The target was subunit IIA of a PTS lactose/cellobiose transporter from Aerococcus, part of a bacterial sugar-uptake system. Its site was a largely helical surface where nonpolar side chains lay among charged ones.

The target sequence, possibly a single domain of the protein: MDKADERLILELISNSARASDLCDEALEAAKQGVFQQSDILLHQAEEAIAEAHDCQFSLLTKQAQGEDVEVNILMVHGQDHLNRATISHKFTLELCVVYKKLFKQL

The starting design, a 72-residue minibinder: DDDDEDEIVKKMRRKMKINLKKLKEKTGDEELVEEVKSIFEKYLKEFENGGEAAYSALLILFDLFGYIFDLN

A model of the two together, with the target as the first chain:
């Protein structure tokens, strides 16, 4: 496996994990009614997901240019992390809207 | 296989029906109840289609009700 490709996959994993952690923190802030903080954290999660997508795009671009990009367990693990983070971010956005509405009713 | 998933889905639907009734009683906000129900149905459908991440989302959604009912 090319070391540059391995670095991209590790960055993909790292940014995906960071996005997931930020979503968890945003949900905790929303539970406490601290919605300015939850909005900041969700924006940071969006940025982390964008960074992970850039890593994925770099690998796809290499394949499209005819480079041999190895698909292995690390790559599959990275794609799984990114997919889970993306779903978590979308769900957390929806759930934070619900918490905002709940705090208006209380 | 399919029978086990059907039982999980049936239990979640019964539990959600109870929780949505309590949410309506606590908030009086029918639009909020419908929004939570819509989120539930979306992720339940995704779970039925084999999405593992949807199951985690459903568990977190049920956690919402524990939080809501503990606020009082």
């Amino acid at each position: 496996m090319d070391k540059a490709d391995e670095r991209l996959i590790l960055e993909l994993i790292s940014n995906s994990a960071r996005a997931s952690d930020l979503c968890d923190e945003a949900l905790e802030a929303a539970k406490q009614g601290v919605f300015q903080q939850s909005d900041i954290l969700l924006h940071q999660a969006e940025e982390a997901i964008a960074e992970a997508h850039d890593c994925q795009f770099s690998l796809l671009t290499k394949q499209a240019q005819g480079e041999d990009v190895e698909v292995n367990i690390l790559m599959v693990h990275g794609q799984d992390h990114l997919n889970r983070a993306t779903i978590s971010h979308k769900f957390t956005l929806e759930l934070c809207v619900v918490y905002k509405k709940l705090f208006k009713q209380l | 296989d399919d029978d086990d998933e059907d039982e999980i889905v049936k239990k979640m639907r019964r539990k959600m029906k109870i929780n949505l009734k309590k949410l309506k009683e606590k908030t009086g906000d029918e639009e909020l109840v419908e929004e939570v129900k819509s989120i539930f149905e979306k992720y339940l459908k995704e779970f039925e289609n084999g999405g593992e991440a949807a199951y985690s989302a459903l568990l977190i959604l049920f956690d919402l009700f524990g939080y809501i009912f503990d606020l009082n």

The binder faced the site with its second and third helices, and each step tested edits against the baseline, meaning the best design up to that point. Nothing was measured at the bench: all structures and outcomes here were computed predictions.

The first step was Ser56Arg, in the binder's third helix, where the serine had no steady contact with the target. The variant's predicted grip tightened, and it became the baseline. The arginine found no steady partner in this structure either, so the contacts did not explain the gain.

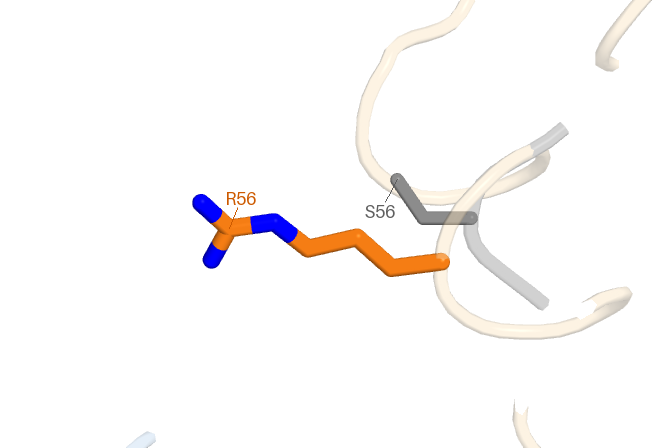
Ser56Arg, with the old side chain in gray and the new one in orange; target residues, blue in other close-ups, were too distant to be drawn. Dashes in these pictures mark polar contacts in a single prediction; the text goes by what most predictions agree on, which may be fewer bonds.

Ala57Pro changed the neighboring residue, an alanine resting against the target's Phe91. The edit seemed to help predicted binding and was kept. Proline stayed against Phe91, while the binder's Ala53 and Tyr67 lost their respective contacts with the target's Ile87 and Phe103. Proline often disrupts helices, but it is better tolerated near their beginnings, and here its ring may have fitted the aromatic side chain well.

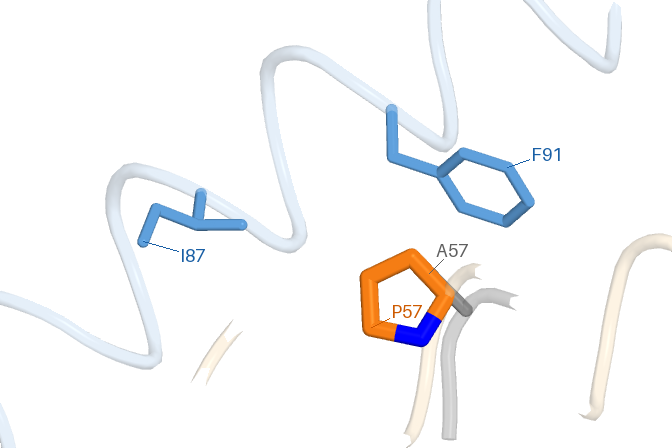
Ala57Pro beside the target's Ile87 and Phe91.

Leu32Tyr, in the second helix, replaced a leucine that lay against the target's Val98, Lys101 and Leu102. The complex was predicted to be far looser, so leucine stayed. Tyrosine still touched Val98 and Lys101 and hydrogen-bonded to the Val98 backbone, but it lost Leu102, and the binder's Glu35 came away from Val98. The new hydrogen bond apparently could not make up for poorer nonpolar packing.

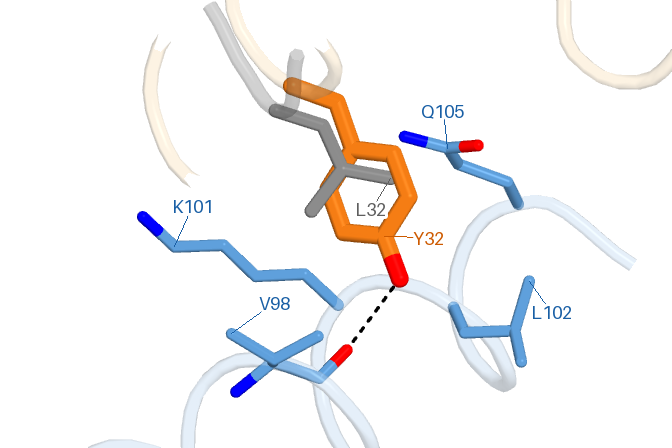
Leu32Tyr with the target's Val98, Lys101, Leu102 and Gln105.

Leu64Phe altered a third-helix leucine that touched the target's Val98 and Tyr99. The modelled grip tightened, and the edit was carried forward. Phenylalanine kept those partners and also reached the target's Leu95 and Leu102, while the binder's Tyr43 gained contact with the target's Ile87. The longer reach of the new side chain may have been what helped.

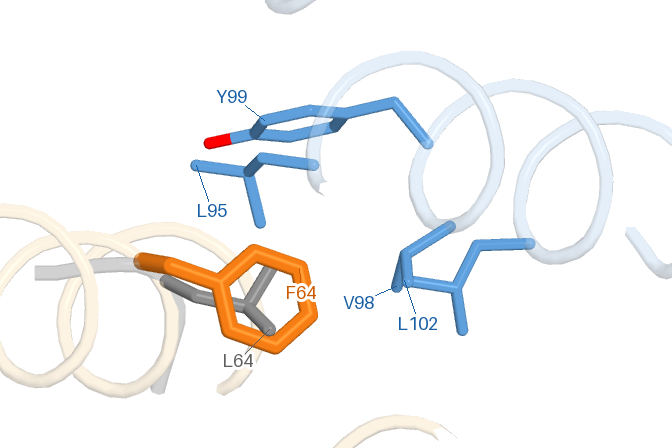
Leu64Phe among the target's Leu95, Val98, Tyr99 and Leu102.

Asp29Ser shortened a loop residue that hydrogen-bonded to the target's Gln105. It seemed not to matter for predicted binding and was not adopted. Serine made a hydrogen bond to the same partner, suggesting that the negative charge was dispensable. The binder's Leu32 lost contact with the target's Lys101, as did the binder's Phe64 with the target's Leu102, at no evident cost.

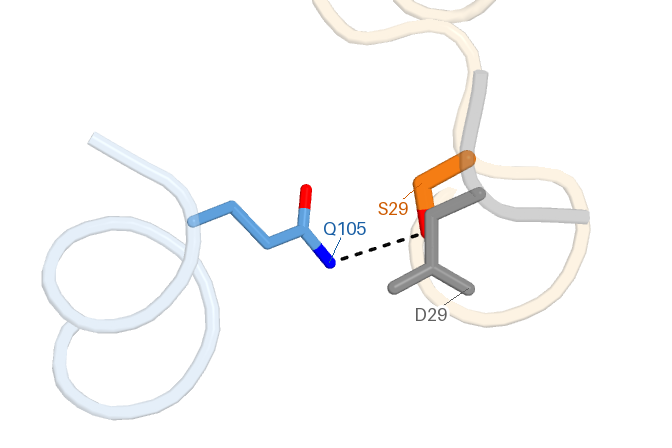
Asp29Ser next to the target's Gln105.

Gly51Asn added a side chain at a loop position with no steady target contact. The predicted complex was about as tight as the baseline's, and glycine remained. Asparagine hydrogen-bonded to the target's Asn83, while the salt bridge from the binder's Asp63 to the target's Lys31 disappeared. These changes may have cancelled, or both may have been minor, since exposed polar contacts compete with water.

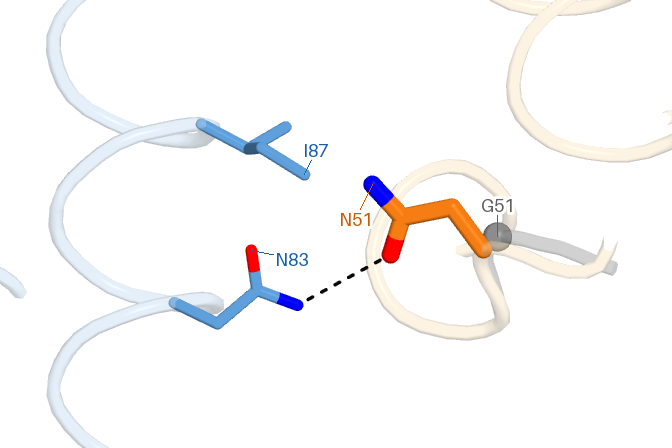
Gly51Asn near the target's Asn83 and Ile87.

Asp2Lys reversed a charge in the first helix, at a residue that did not engage the target. The computed grip neither tightened nor loosened appreciably, so the baseline stood. Lysine also had no lasting partner, and was probably too far away for its charge to count.

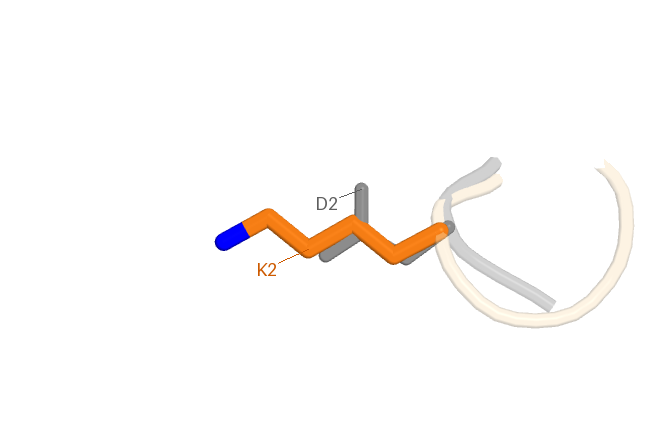
Asp2Lys, with no target residue near enough to be drawn.

Leu32Arg returned to the second-helix leucine that met the target's Val98, Lys101 and Leu102. The edit seemed to hurt predicted binding severely and was dropped. The binder could no longer be placed reliably, so no new contacts could be read. Taken with the tyrosine result, this suggested that the position suited a compact, nonpolar side chain.

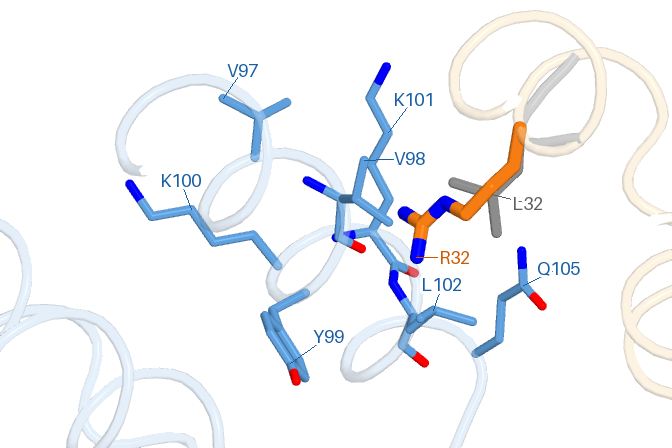
Leu32Arg laid onto the earlier design's pose, with target residues including Val98, Lys101 and Leu102.

Leu61Asn replaced a third-helix leucine that leaned on the target's Phe91. The complex was expected to be much looser, and leucine was retained. The variant's position on the target was too uncertain to assign contacts. Asparagine resembles leucine in shape but is polar, so the likely trouble was burying an amide beside a hydrophobic ring.

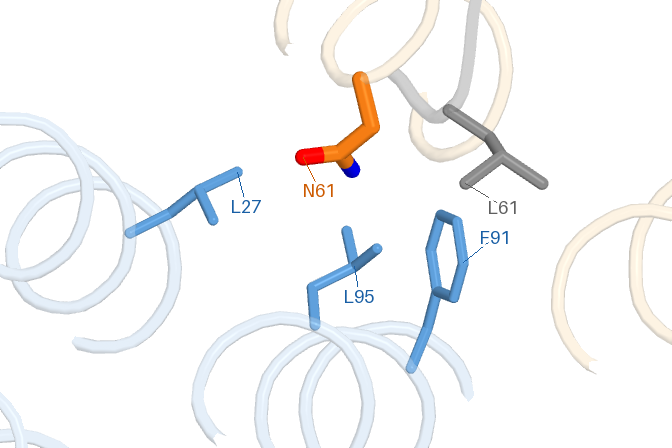
Leu61Asn with the target's Leu27, Phe91 and Leu95.

Glu7Lys reversed another first-helix charge, again at a residue without a steady target partner. The predicted grip stayed about the same, and the edit was left behind. Lysine remained out of contact too, consistent with this helix playing little direct part in the interface.

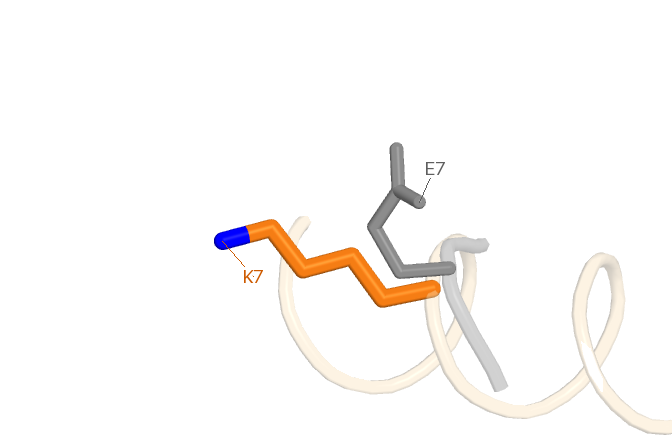
Glu7Lys, with no target residue within drawing distance.

Arg56Lys revisited the third-helix arginine, which in the current baseline formed a salt bridge with the target's Asp24. The swap appeared to make no real difference to computed binding, so arginine stayed. Lysine preserved the bridge, which suggested that either long, positively charged side chain could serve.

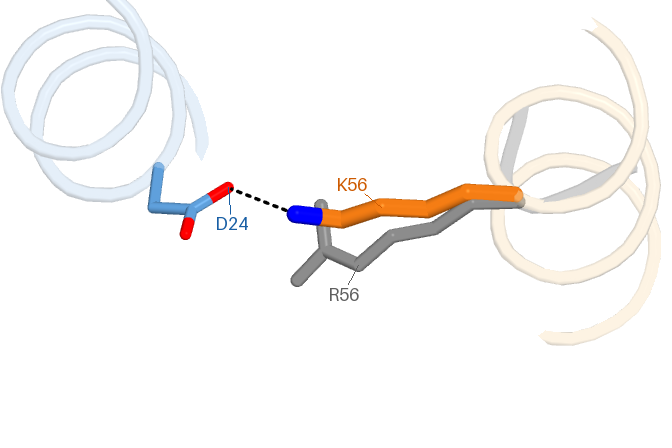
Arg56Lys opposite the target's Asp24.

Phe64Gln exchanged the third-helix ring that contacted the target's Leu95, Val98, Tyr99 and Leu102. The modelled complex was about as tight as before, and phenylalanine was kept. Glutamine lay against Leu95 and Tyr99 and hydrogen-bonded to the latter, while the binder's Asp63 lost its bridge to the target's Lys31. The hydrogen bond may have offset the reduced packing. Both glutamine and phenylalanine reached Leu95, which the original leucine had not, so reach perhaps mattered more than aromatic character.

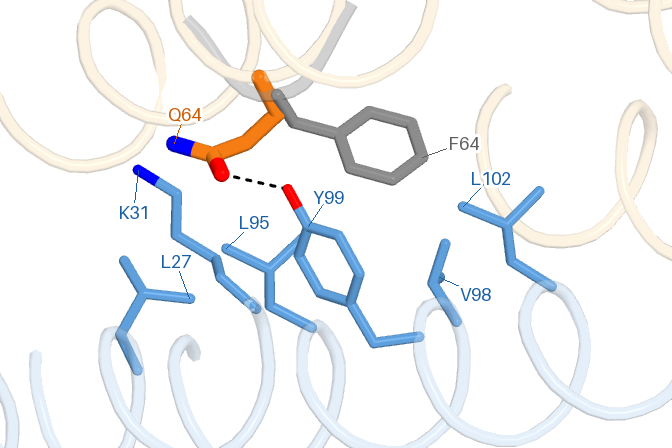
Phe64Gln with target residues including Leu95, Val98, Tyr99 and Leu102.

Tyr67Asn, further along the third helix, replaced a tyrosine that rested on the target's Lys31 and Tyr99 and hydrogen-bonded to the Lys31 backbone. The predicted grip was essentially unchanged, and the baseline held. Asparagine only grazed those two residues, so the tyrosine's contacts were probably worth less than they looked.

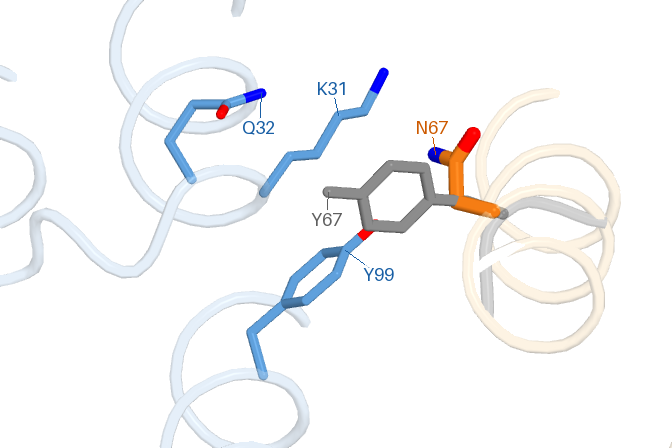
Tyr67Asn beside the target's Lys31, Gln32 and Tyr99.

Ile68Val trimmed a third-helix isoleucine that touched the target's Tyr99 and Leu102. It seemed neutral for predicted binding and was not taken up at this step. Valine kept only Leu102, and the binder's Leu32 and Phe64 both lost contact with that target residue. The packing here apparently had some slack.

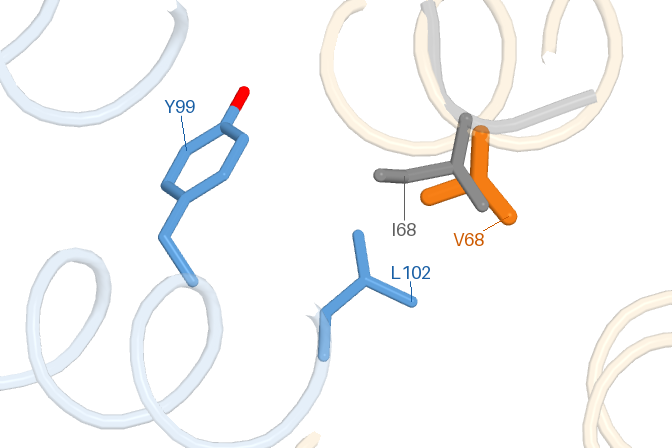
Ile68Val with the target's Tyr99 and Leu102.

Ile39Pro changed a residue in the middle of the second helix that sat against the target's Phe91 and Glu94. The computed complex was far looser, and the edit was discarded. Proline merely brushed Glu94. The binder's Glu35 also left the target's Val98, and the binder's Tyr43 lost its hydrogen bond to the Phe91 backbone. Proline lacks the backbone amide hydrogen that a helix uses for internal bonding, so it probably distorted this helix as well as removing packing.

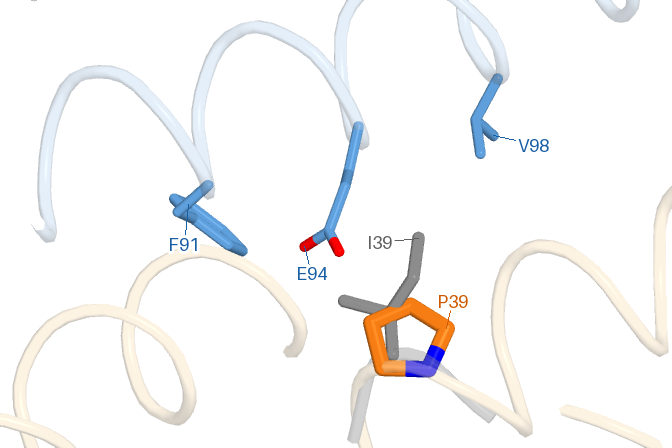
Ile39Pro near the target's Phe91, Glu94 and Val98.

The next step combined Glu46Ile in the second helix with Phe65Ile, Tyr67Trp and Ile68Val in the third. The binder's Glu46 and Phe65 had no steady target contacts. Its Tyr67 lay against the target's Lys31 and Tyr99, with a hydrogen bond to the Lys31 backbone, and its Ile68 touched the target's Tyr99 and Leu102. The predicted grip tightened, and all four edits were kept.

Tryptophan gave up the hydrogen bond but spread across the target's Lys31, Tyr99, Leu102 and Phe103. Valine scarcely reached Leu102, and neither new isoleucine made steady contact. Elsewhere, the binder's Lys42 settled against the target's Glu94, while the binder's Val36 lost the target's Val98 and the binder's Asp63 lost its bridge to Lys31. The broad tryptophan ring was a plausible contributor, but the gain could not be assigned to any one edit. Only Ile68Val had been tried alone, with no clear effect.

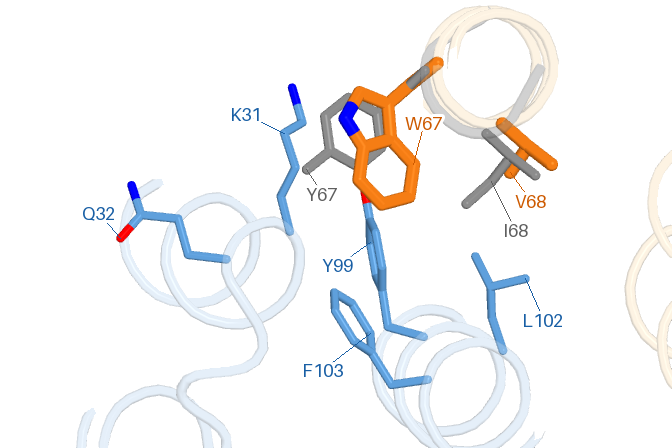
Tyr67Trp and Ile68Val with the target's Lys31, Gln32, Tyr99, Leu102 and Phe103.

That variant was the best design overall, carrying Glu46Ile, Ser56Arg, Ala57Pro, Leu64Phe, Phe65Ile, Tyr67Trp and Ile68Val. It was predicted to bind far better than the starting design, and its interface was modelled with confidence.

The final sequence: DDDDEDEIVKKMRRKMKINLKKLKEKTGDEELVEEVKSIFEKYLKIFENGGEAAYRPLLILFDFIGWVFDLN

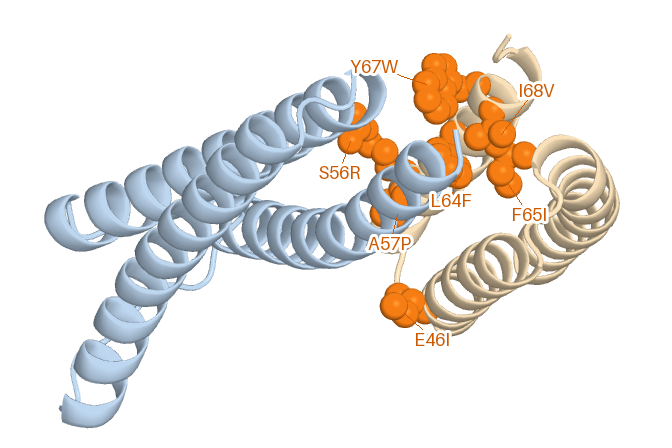
The whole final complex, with the target in pale blue, the binder in pale orange and the side chains that differ from the start as orange spheres.

The predictions favored a binder that covered the target's nonpolar stretch from Phe91 to Phe103 with two helices. The binder's Ile39, Tyr43, Pro57, Ile60 and Leu61 gathered around the target's Phe91, supplying largely hydrophobic surface. At binder position 32, a compact aliphatic leucine suited the target's Val98 and Leu102. Position 64 favored a side chain able to reach the target's Leu95, with phenylalanine and glutamine faring alike. Positions 67 and 68 tolerated smaller residues, although the best design had tryptophan at 67.

Around this core, the favored design paired opposite charges: the binder's Glu35 with the target's Lys101, the binder's Lys42 with the target's Glu94, and the binder's Arg56, for which lysine could substitute, with the target's Asp24. Polar edits in the loops and charge reversals in the first helix offered no clear benefit. What the predictions argued against most strongly was a bulky or charged residue at binder position 32, a small polar one at 61, and a mid-helix proline at 39.